# Side-chain substitutions in a minibinder against a response regulator

The target is a response regulator from Alphaproteobacteria, possibly a single domain of the full protein.

Target sequence: MKRSADDGERRVLVVEDSLLIAMDMESLVGDCGCRVVGPVADVASGLEVARQHELDGALLDINLGDERVWPVAELLDQQGVPFVLTTGYSSSEIPPRFGDREVLQKPVALEDLQRALGLIGVLPN

Starting sequence of the 86-residue minibinder: SFPRVVRLAVHKLSENEKEIVLTLDDGSTESLTVKKVDGMYEVRDAKTGELLRKMSEERARRIAARGHGIMRVLREAGVIEPAEEQ

The two are predicted to dock like this:
Amino acid sequence: MKRSADDGERRVLVVEDSLLIAMDMESLVGDCGCRVVGPVADVASGLEVARQHELDGALLDINLGDERVWPVAELLDQQGVPFVLTTGYSSSEIPPRFGDREVLQKPVALEDLQRALGLIGVLPN
Amino acid sequence: SFPRVVRLAVHKLSENEKEIVLTLDDGSTESLTVKKVDGMYEVRDAKTGELLRKMSEERARRIAARGHGIMRVLREAGVIEPAEEQ
Repeated sequence: MKRSADDGERRVLVVEDSLLIAMDMESLVGDCGCRVVGPVADVASGLEVARQHELDGALLDINLGDERVWPVAELLDQQGVPFVLTTGYSSSEIPPRFGDREVLQKPVALEDLQRALGLIGVLPN
Repeated sequence: SFPRVVRLAVHKLSENEKEIVLTLDDGSTESLTVKKVDGMYEVRDAKTGELLRKMSEERARRIAARGHGIMRVLREAGVIEPAEEQ
């Protein structure tokens, strides 16, 4: 089901443990016409934000230092919140239940983010 | 959650390259570089060298006008002058 666009009201959680990369993701999400919730740096903060805020989508970095983002992904999935995964140089195994999610390699290009957000229904296609 | 940025400092590294040092409220710092080469801006994490963004000067100025995150930092530091909005 396609989602309708709304002026600057799409709320997108960013979970990323590097400040500068998180700021870059904030820039990219803003360039897509979305509002960033967070950014937050760890699983605990991601869970807290997801419980306290209405979200239209999320960008989830798979590796957050010495932990993995999967508990946040599980909560968002339970809530019906679509998400895009990002990954750096090292690959991580994606649980089979999330094997169909959009995955973007960092550094993320604006055009690829726009496409991914469109495919998951955060942006109109 | 991330500590807050409380101060910006800009240092000229060369005619085409500047460093922006962010002081955070926990006393730590982060640094990025902005290098202009052949009409392109390259924004990198100064500590790791990781490329964060690469864009034309025209696009950078347009995005900086309403930019968030790192683009807002570049505008506030005076490194990229935003384009006029129509």

The site centres on the target helix carrying L19, L20, I21, M23, D24, S27 and D31, bordered by loops around P39 and P107 and by the helical residue E111. All structures and binding outcomes here are predictions from modelled complexes, not measurements. Each candidate is built on and compared with the current lead, initially the starting design, and mutations always refer to the binder.

## F2L/E30G/I63V

With F2L/E30G/I63V, the binder is predicted to bind far worse. In the lead, loop residue F2 rests against the target's D17 to L19, A22 and P39 to A41, strand residue E30 lies on target L19 and L20, and helical I63 grazes target D31. All three side chains shrink, plausibly costing buried surface, but the candidate cannot be placed reliably enough to tell.

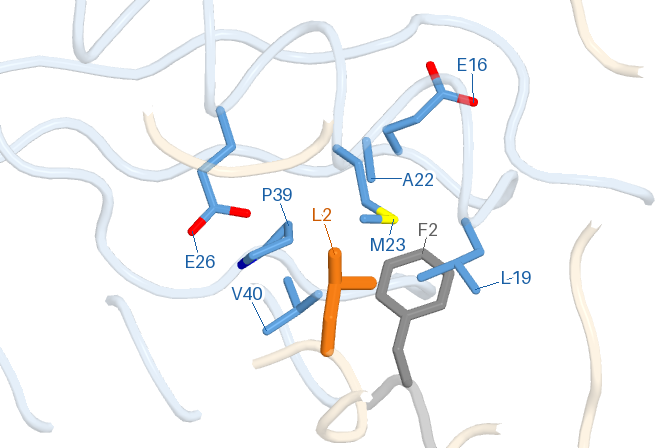
F2L overlaid on the earlier pose near target L19, A22 and P39, with the old side chain gray, the new one orange and target residues blue. Throughout, dashed lines are the polar contacts of just the one model drawn; some don't hold up in repeat predictions, and the text doesn't count them.

## L32I/E50F/L52K

The L32I/E50F/L52K variant is expected to bind much more weakly. The binder's strand residues L32 and L52 both cover target L20, with L52 also reaching target I21, which binder E50 only brushes. No dependable pose emerges, though a charged lysine seems ill suited to this nonpolar patch.

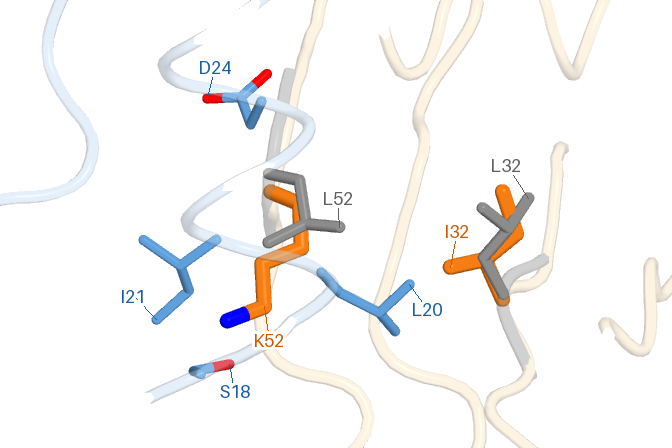
L52K and L32I overlaid on the earlier pose, near target L20, I21 and D24.

## L52K/I70V

L52K/I70V also worsens predicted binding sharply, with no trustworthy pose. Binder I70, in the second helix, sits against target M23 and D24 and makes backbone hydrogen bonds to target M23 and S27. Valine offers less packing surface, but the recurring lysine is an equally plausible cause.

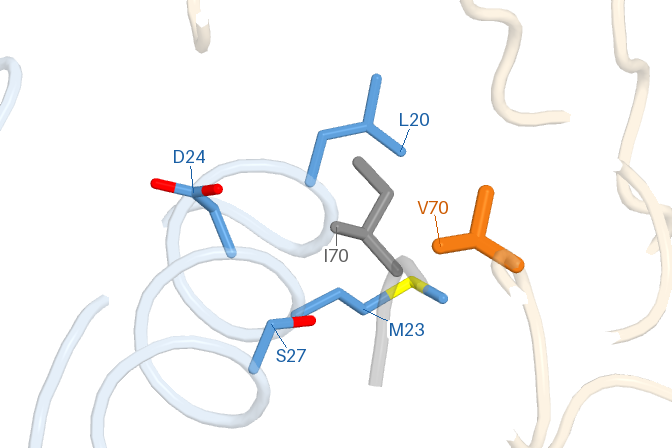
I70V overlaid on the earlier pose, near target M23, D24 and S27.

## F2N/V73I

F2N/V73I weakens predicted affinity. Binder N2 trades the ring's broad packing for a hydrogen bond to the backbone of target P39, probably a poor exchange. In the second helix, binder I73 meets target M23 just as valine does.

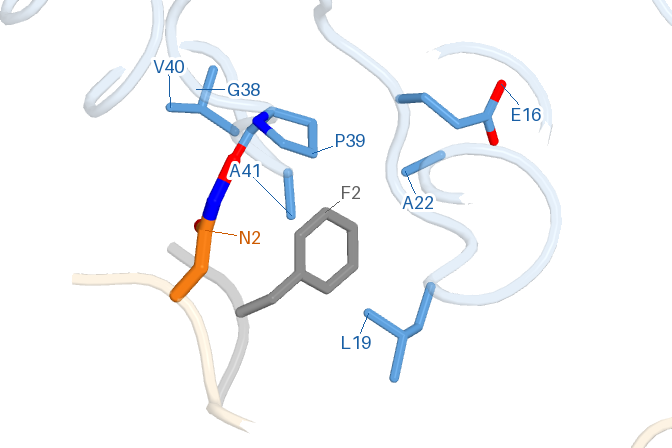
F2N beside target L19, A22 and P39.

## F2Y/S31W/I70Y

Much weaker binding is computed for F2Y/S31W/I70Y. The tyrosines enlarge two closely engaged binder positions, while tryptophan replaces a strand serine at the fringe of target L20. Crowding is conceivable, but the placement is too uncertain to show it.

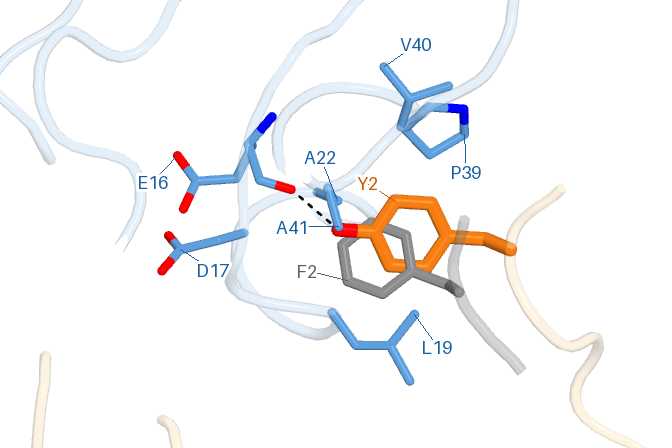
F2Y beside target D17, L19, A22 and P39.

## L32I/L52I

With L32I/L52I, predicted binding improves, and this candidate becomes the current lead. Binder I32 still covers target L20, and I52 adds target D24 to its contacts with L20 and I21, although binder E30 leaves target L19. Isoleucine preserves the nonpolar character and favors strand conformations, so either mutation could contribute.

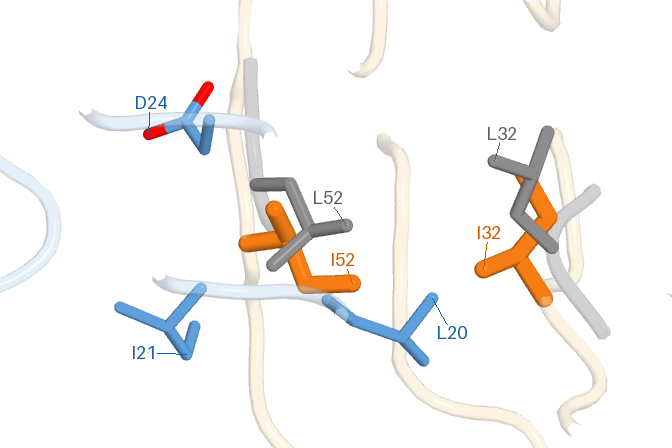
L52I and L32I beside target L20, I21 and D24.

## F2Q/G69Y/I70Y

The F2Q/G69Y/I70Y variant is predicted to bind far worse and has no reliable pose. It makes binder position 2 polar and puts adjacent rings at 69 and 70. Since the binder's loop residue G69 skirts target M23, E26 and S27, there may be little room for them.

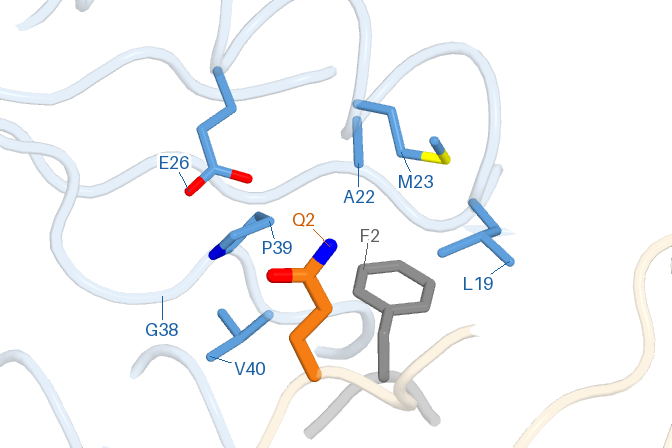
F2Q beside target L19, A22 and P39.

## E30G/D45L/L51K

E30G/D45L/L51K greatly reduces expected binding. In the lead, binder strand residues E30 and D45 flank target L20, and loop residue L51 rests on target P107. Glycine may loosen the strand and lysine may suit proline poorly, but without a credible pose the cause stays open.

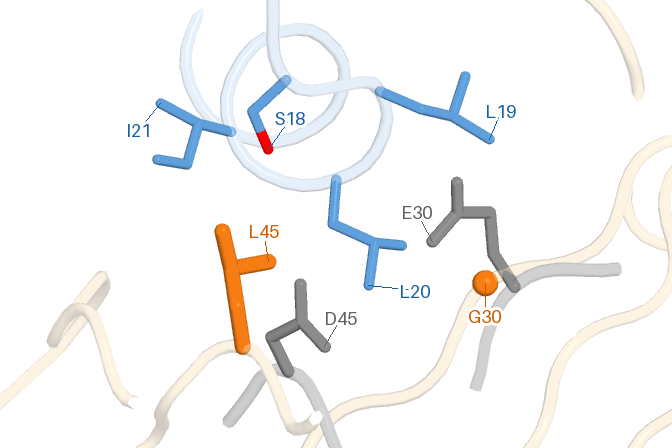
D45L and E30G beside target L19, L20 and I21.

## I52L/H68K

I52L/H68K lowers predicted affinity substantially. Binder L52 keeps target L20 and I21 but loses D24, and neighbouring binder R53 also stops packing against D24. The binder's loop residue K68 retains the backbone hydrogen bond to target S27. Poorer coverage of target D24 may matter, though these small shifts hardly explain so large a drop.

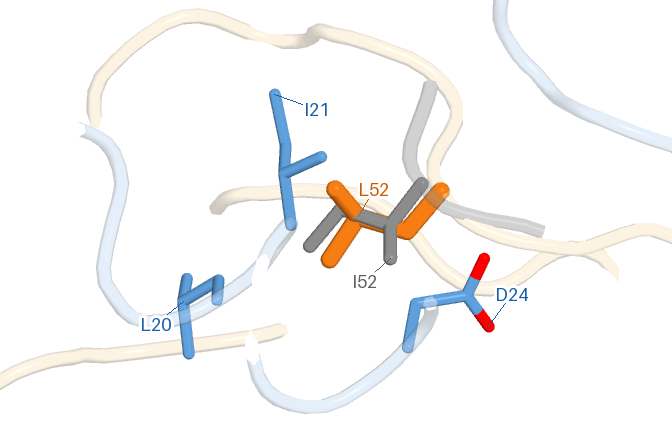
I52L beside target L20, I21 and D24.

## I63A/I70L

Much tighter binding is computed for I63A/I70L, which becomes the current lead. Binder A63 remains marginal to target D31, and L70 reproduces the isoleucine's packing and backbone bonds. The visible gain is at binder H68, which now lies against target S27 and D31. The pair may let this loop settle closer, but neither mutation can be credited alone.

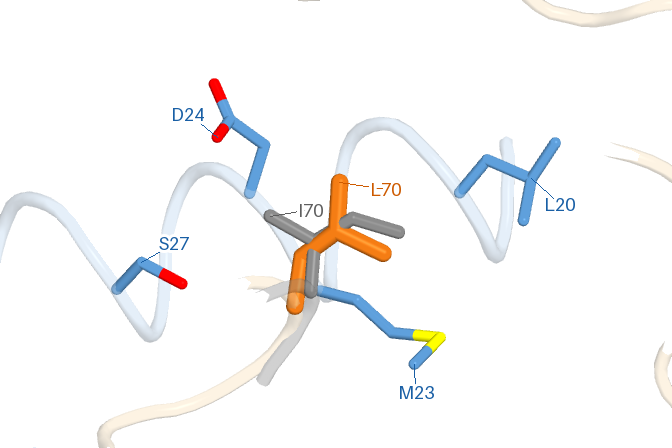
I70L beside target M23, D24 and S27.

## E30A/D45Y

With E30A/D45Y, the binder is expected to bind less well. Binder A30 still touches target L20, while Y45 packs against target L20 and I21 and hydrogen-bonds to target S18. However, binder L51 leaves target P107, and binder H68 loses its new packing. The local gain apparently comes at the expense of contacts elsewhere.

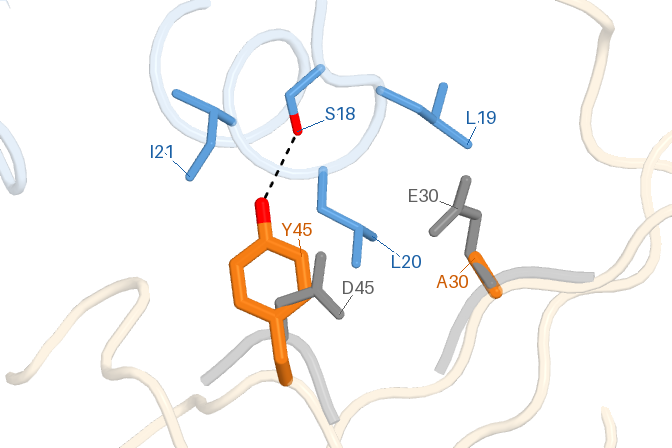
D45Y and E30A beside target S18, L20 and I21.

## E30Q/R53L

The E30Q/R53L variant binds far worse in the model. Binder Q30 shifts from target L20 to L19. On the binder's fifth strand, L53 still touches target D24 but loses the arginine's salt bridge to it, along with packing on target L28. Leaving that carboxylate against a nonpolar side chain is a likely cost.

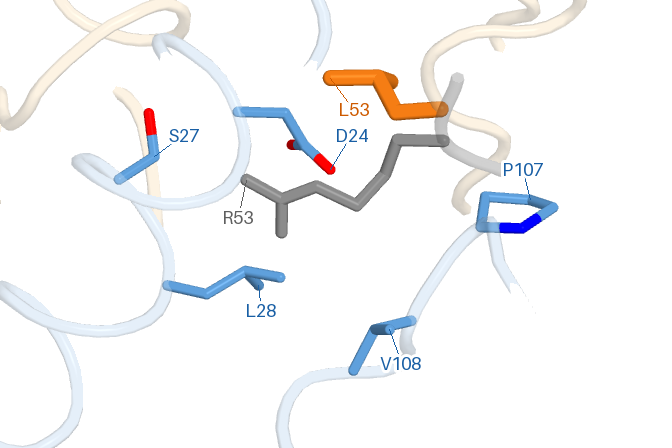
R53L beside target D24, L28 and V108.

## L51N/G69K

L51N/G69K markedly worsens predicted binding. Binder N51 stays on target P107, while K69 meets target M23, forms a salt bridge with E26 and makes a backbone hydrogen bond to S27. Binder E50 also pairs with target K106. Yet binder L22, R53 and R59 lose contact with target M23, L28 and E111, respectively, suggesting that the new charge pairs do not repay the disruption.

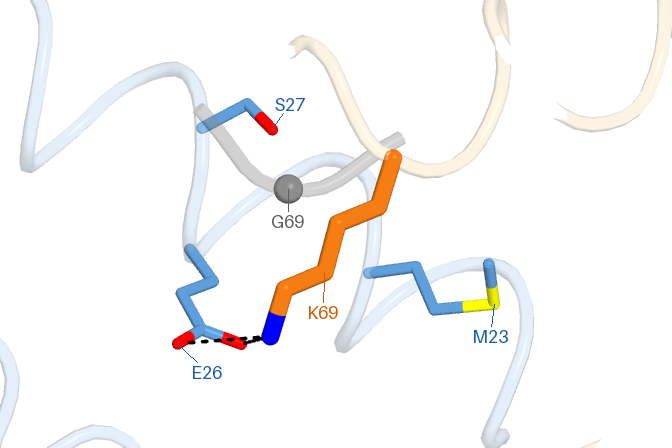
G69K beside target M23, E26 and S27.

## S1I/L70Y

S1I/L70Y causes a large fall in predicted affinity. The binder's first residue leaves target V40 and only grazes P39. Binder Y70 hydrogen-bonds to target D24, but its backbone bonds to target M23 and S27 disappear, as do the contacts of binder M71 with target S27 and binder V73 with target M23. The ring probably displaces the second helix.

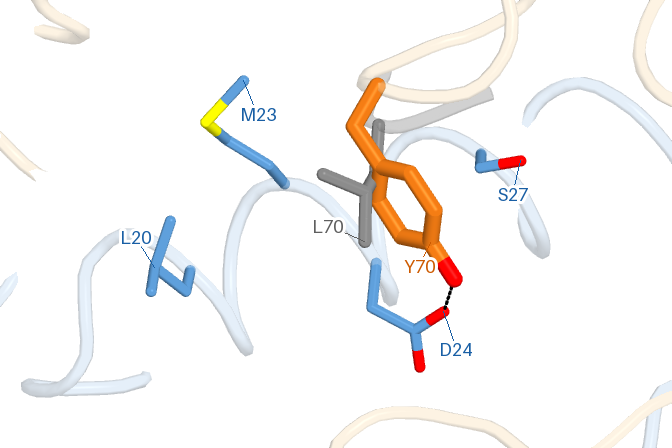
L70Y beside target M23, D24 and S27.

## R53Q/R66N/V73I

Tighter binding is computed for R53Q/R66N/V73I, making it the current lead. Binder Q53 replaces the salt bridge to target D24 with a hydrogen bond and also bonds to the backbone of target V108. In the first helix, binder N66 makes the same exchange at target D31, while binder I73 stays on target M23. Neutral amides thus appear to be adequate partners for these aspartates, although the individual contributions are unresolved.

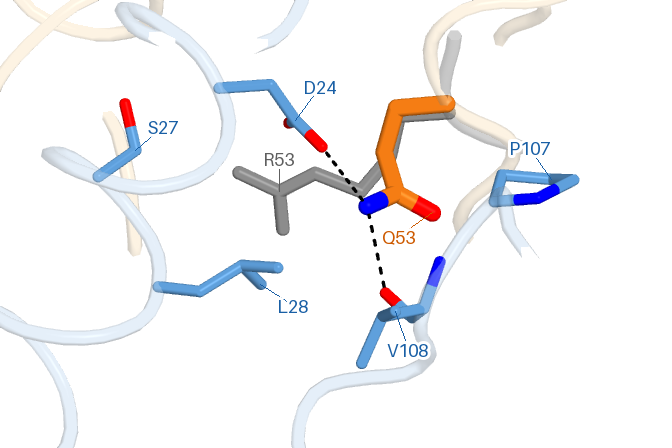
R53Q beside target D24 and V108.

## F2L/S31L/I32V

With F2L/S31L/I32V, predicted binding ends up far worse. Binder L2 moves toward target M23 and E26, abandoning D17, S18 and A41. Binder L31 remains peripheral and V32 keeps target L20, but the binder's strand residues L22 and L24 lose target M23 and L19. The smaller side chains at 2 and 32 may let the binder slip.

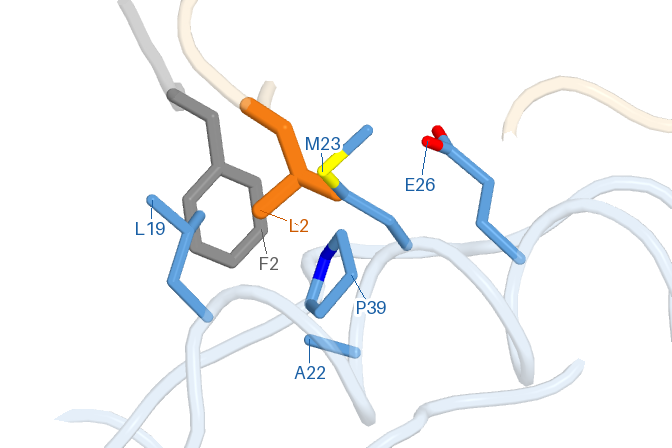
F2L near target L19, M23 and E26, with the old binder overlaid on the new pose.

## S31P/L70I

The S31P/L70I variant is predicted to bind about as well as the lead, which is retained. Binder P31 scarcely meets target L20, and I70 keeps its packing and its backbone bond to target M23. Bonds from binder positions 70 and 71 to target S27 are lost, as is the salt bridge between binder R59 and target E111, while binder E30 regains target L19. Either isomer therefore seems acceptable at position 70 in this setting.

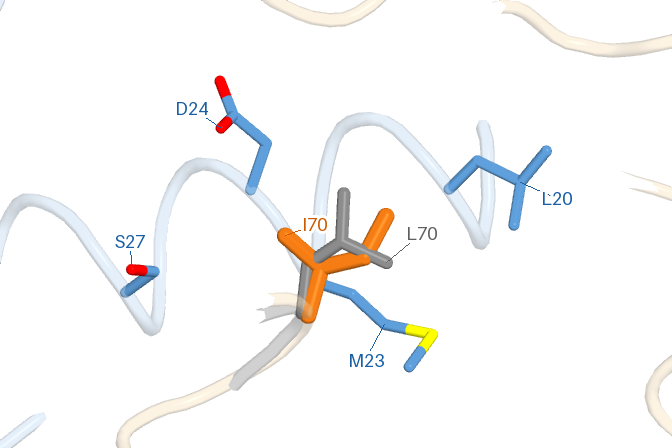
L70I beside target M23, D24 and S27.

## What the target asks of a binder

The best design carries L32I/L52I/R53Q/I63A/R66N/I70L/V73I and is predicted to bind far better than the starting design, with a confidently modelled interface.

Final sequence: SFPRVVRLAVHKLSENEKEIVLTLDDGSTESITVKKVDGMYEVRDAKTGELIQKMSEERARRAAANGHGLMRILREAGVIEPAEEQ

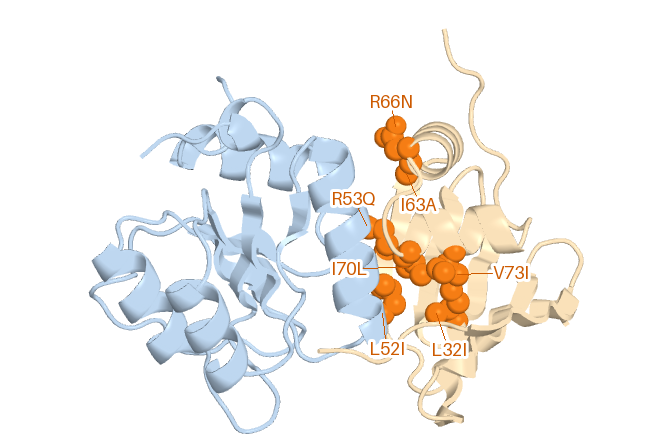
The final complex, with the target pale blue, the binder pale orange and side chains differing from the start as orange spheres.

Because every candidate combines mutations, the preferences at single positions are inferences. The predictions favor aliphatic cover for the target's exposed nonpolar residues: isoleucines at binder 32 and 52 over target L20 and I21, and binder L22, L24 and I73 around target L19 and M23. They favor phenylalanine at binder position 2, spanning target L19, A22 and P39, since every candidate replacing it fares worse. Binder position 70 suits leucine or isoleucine, which preserves the backbone bond to target M23.

Target D24 and D31 are best served in these models by hydrogen-bond donors, namely binder Q53 and N66, with no need for positive charge at those positions. Binder H68, L51 and R59 complete the rim at target S27, P107 and E111.

The predictions argue against lysine at binder 52, tyrosine at 70, leucine at 53 and large side chains at 69, and offer no support for replacing binder E30 or D45. Above all, they disfavor new hydrogen bonds or salt bridges gained at the cost of established packing and backbone contacts.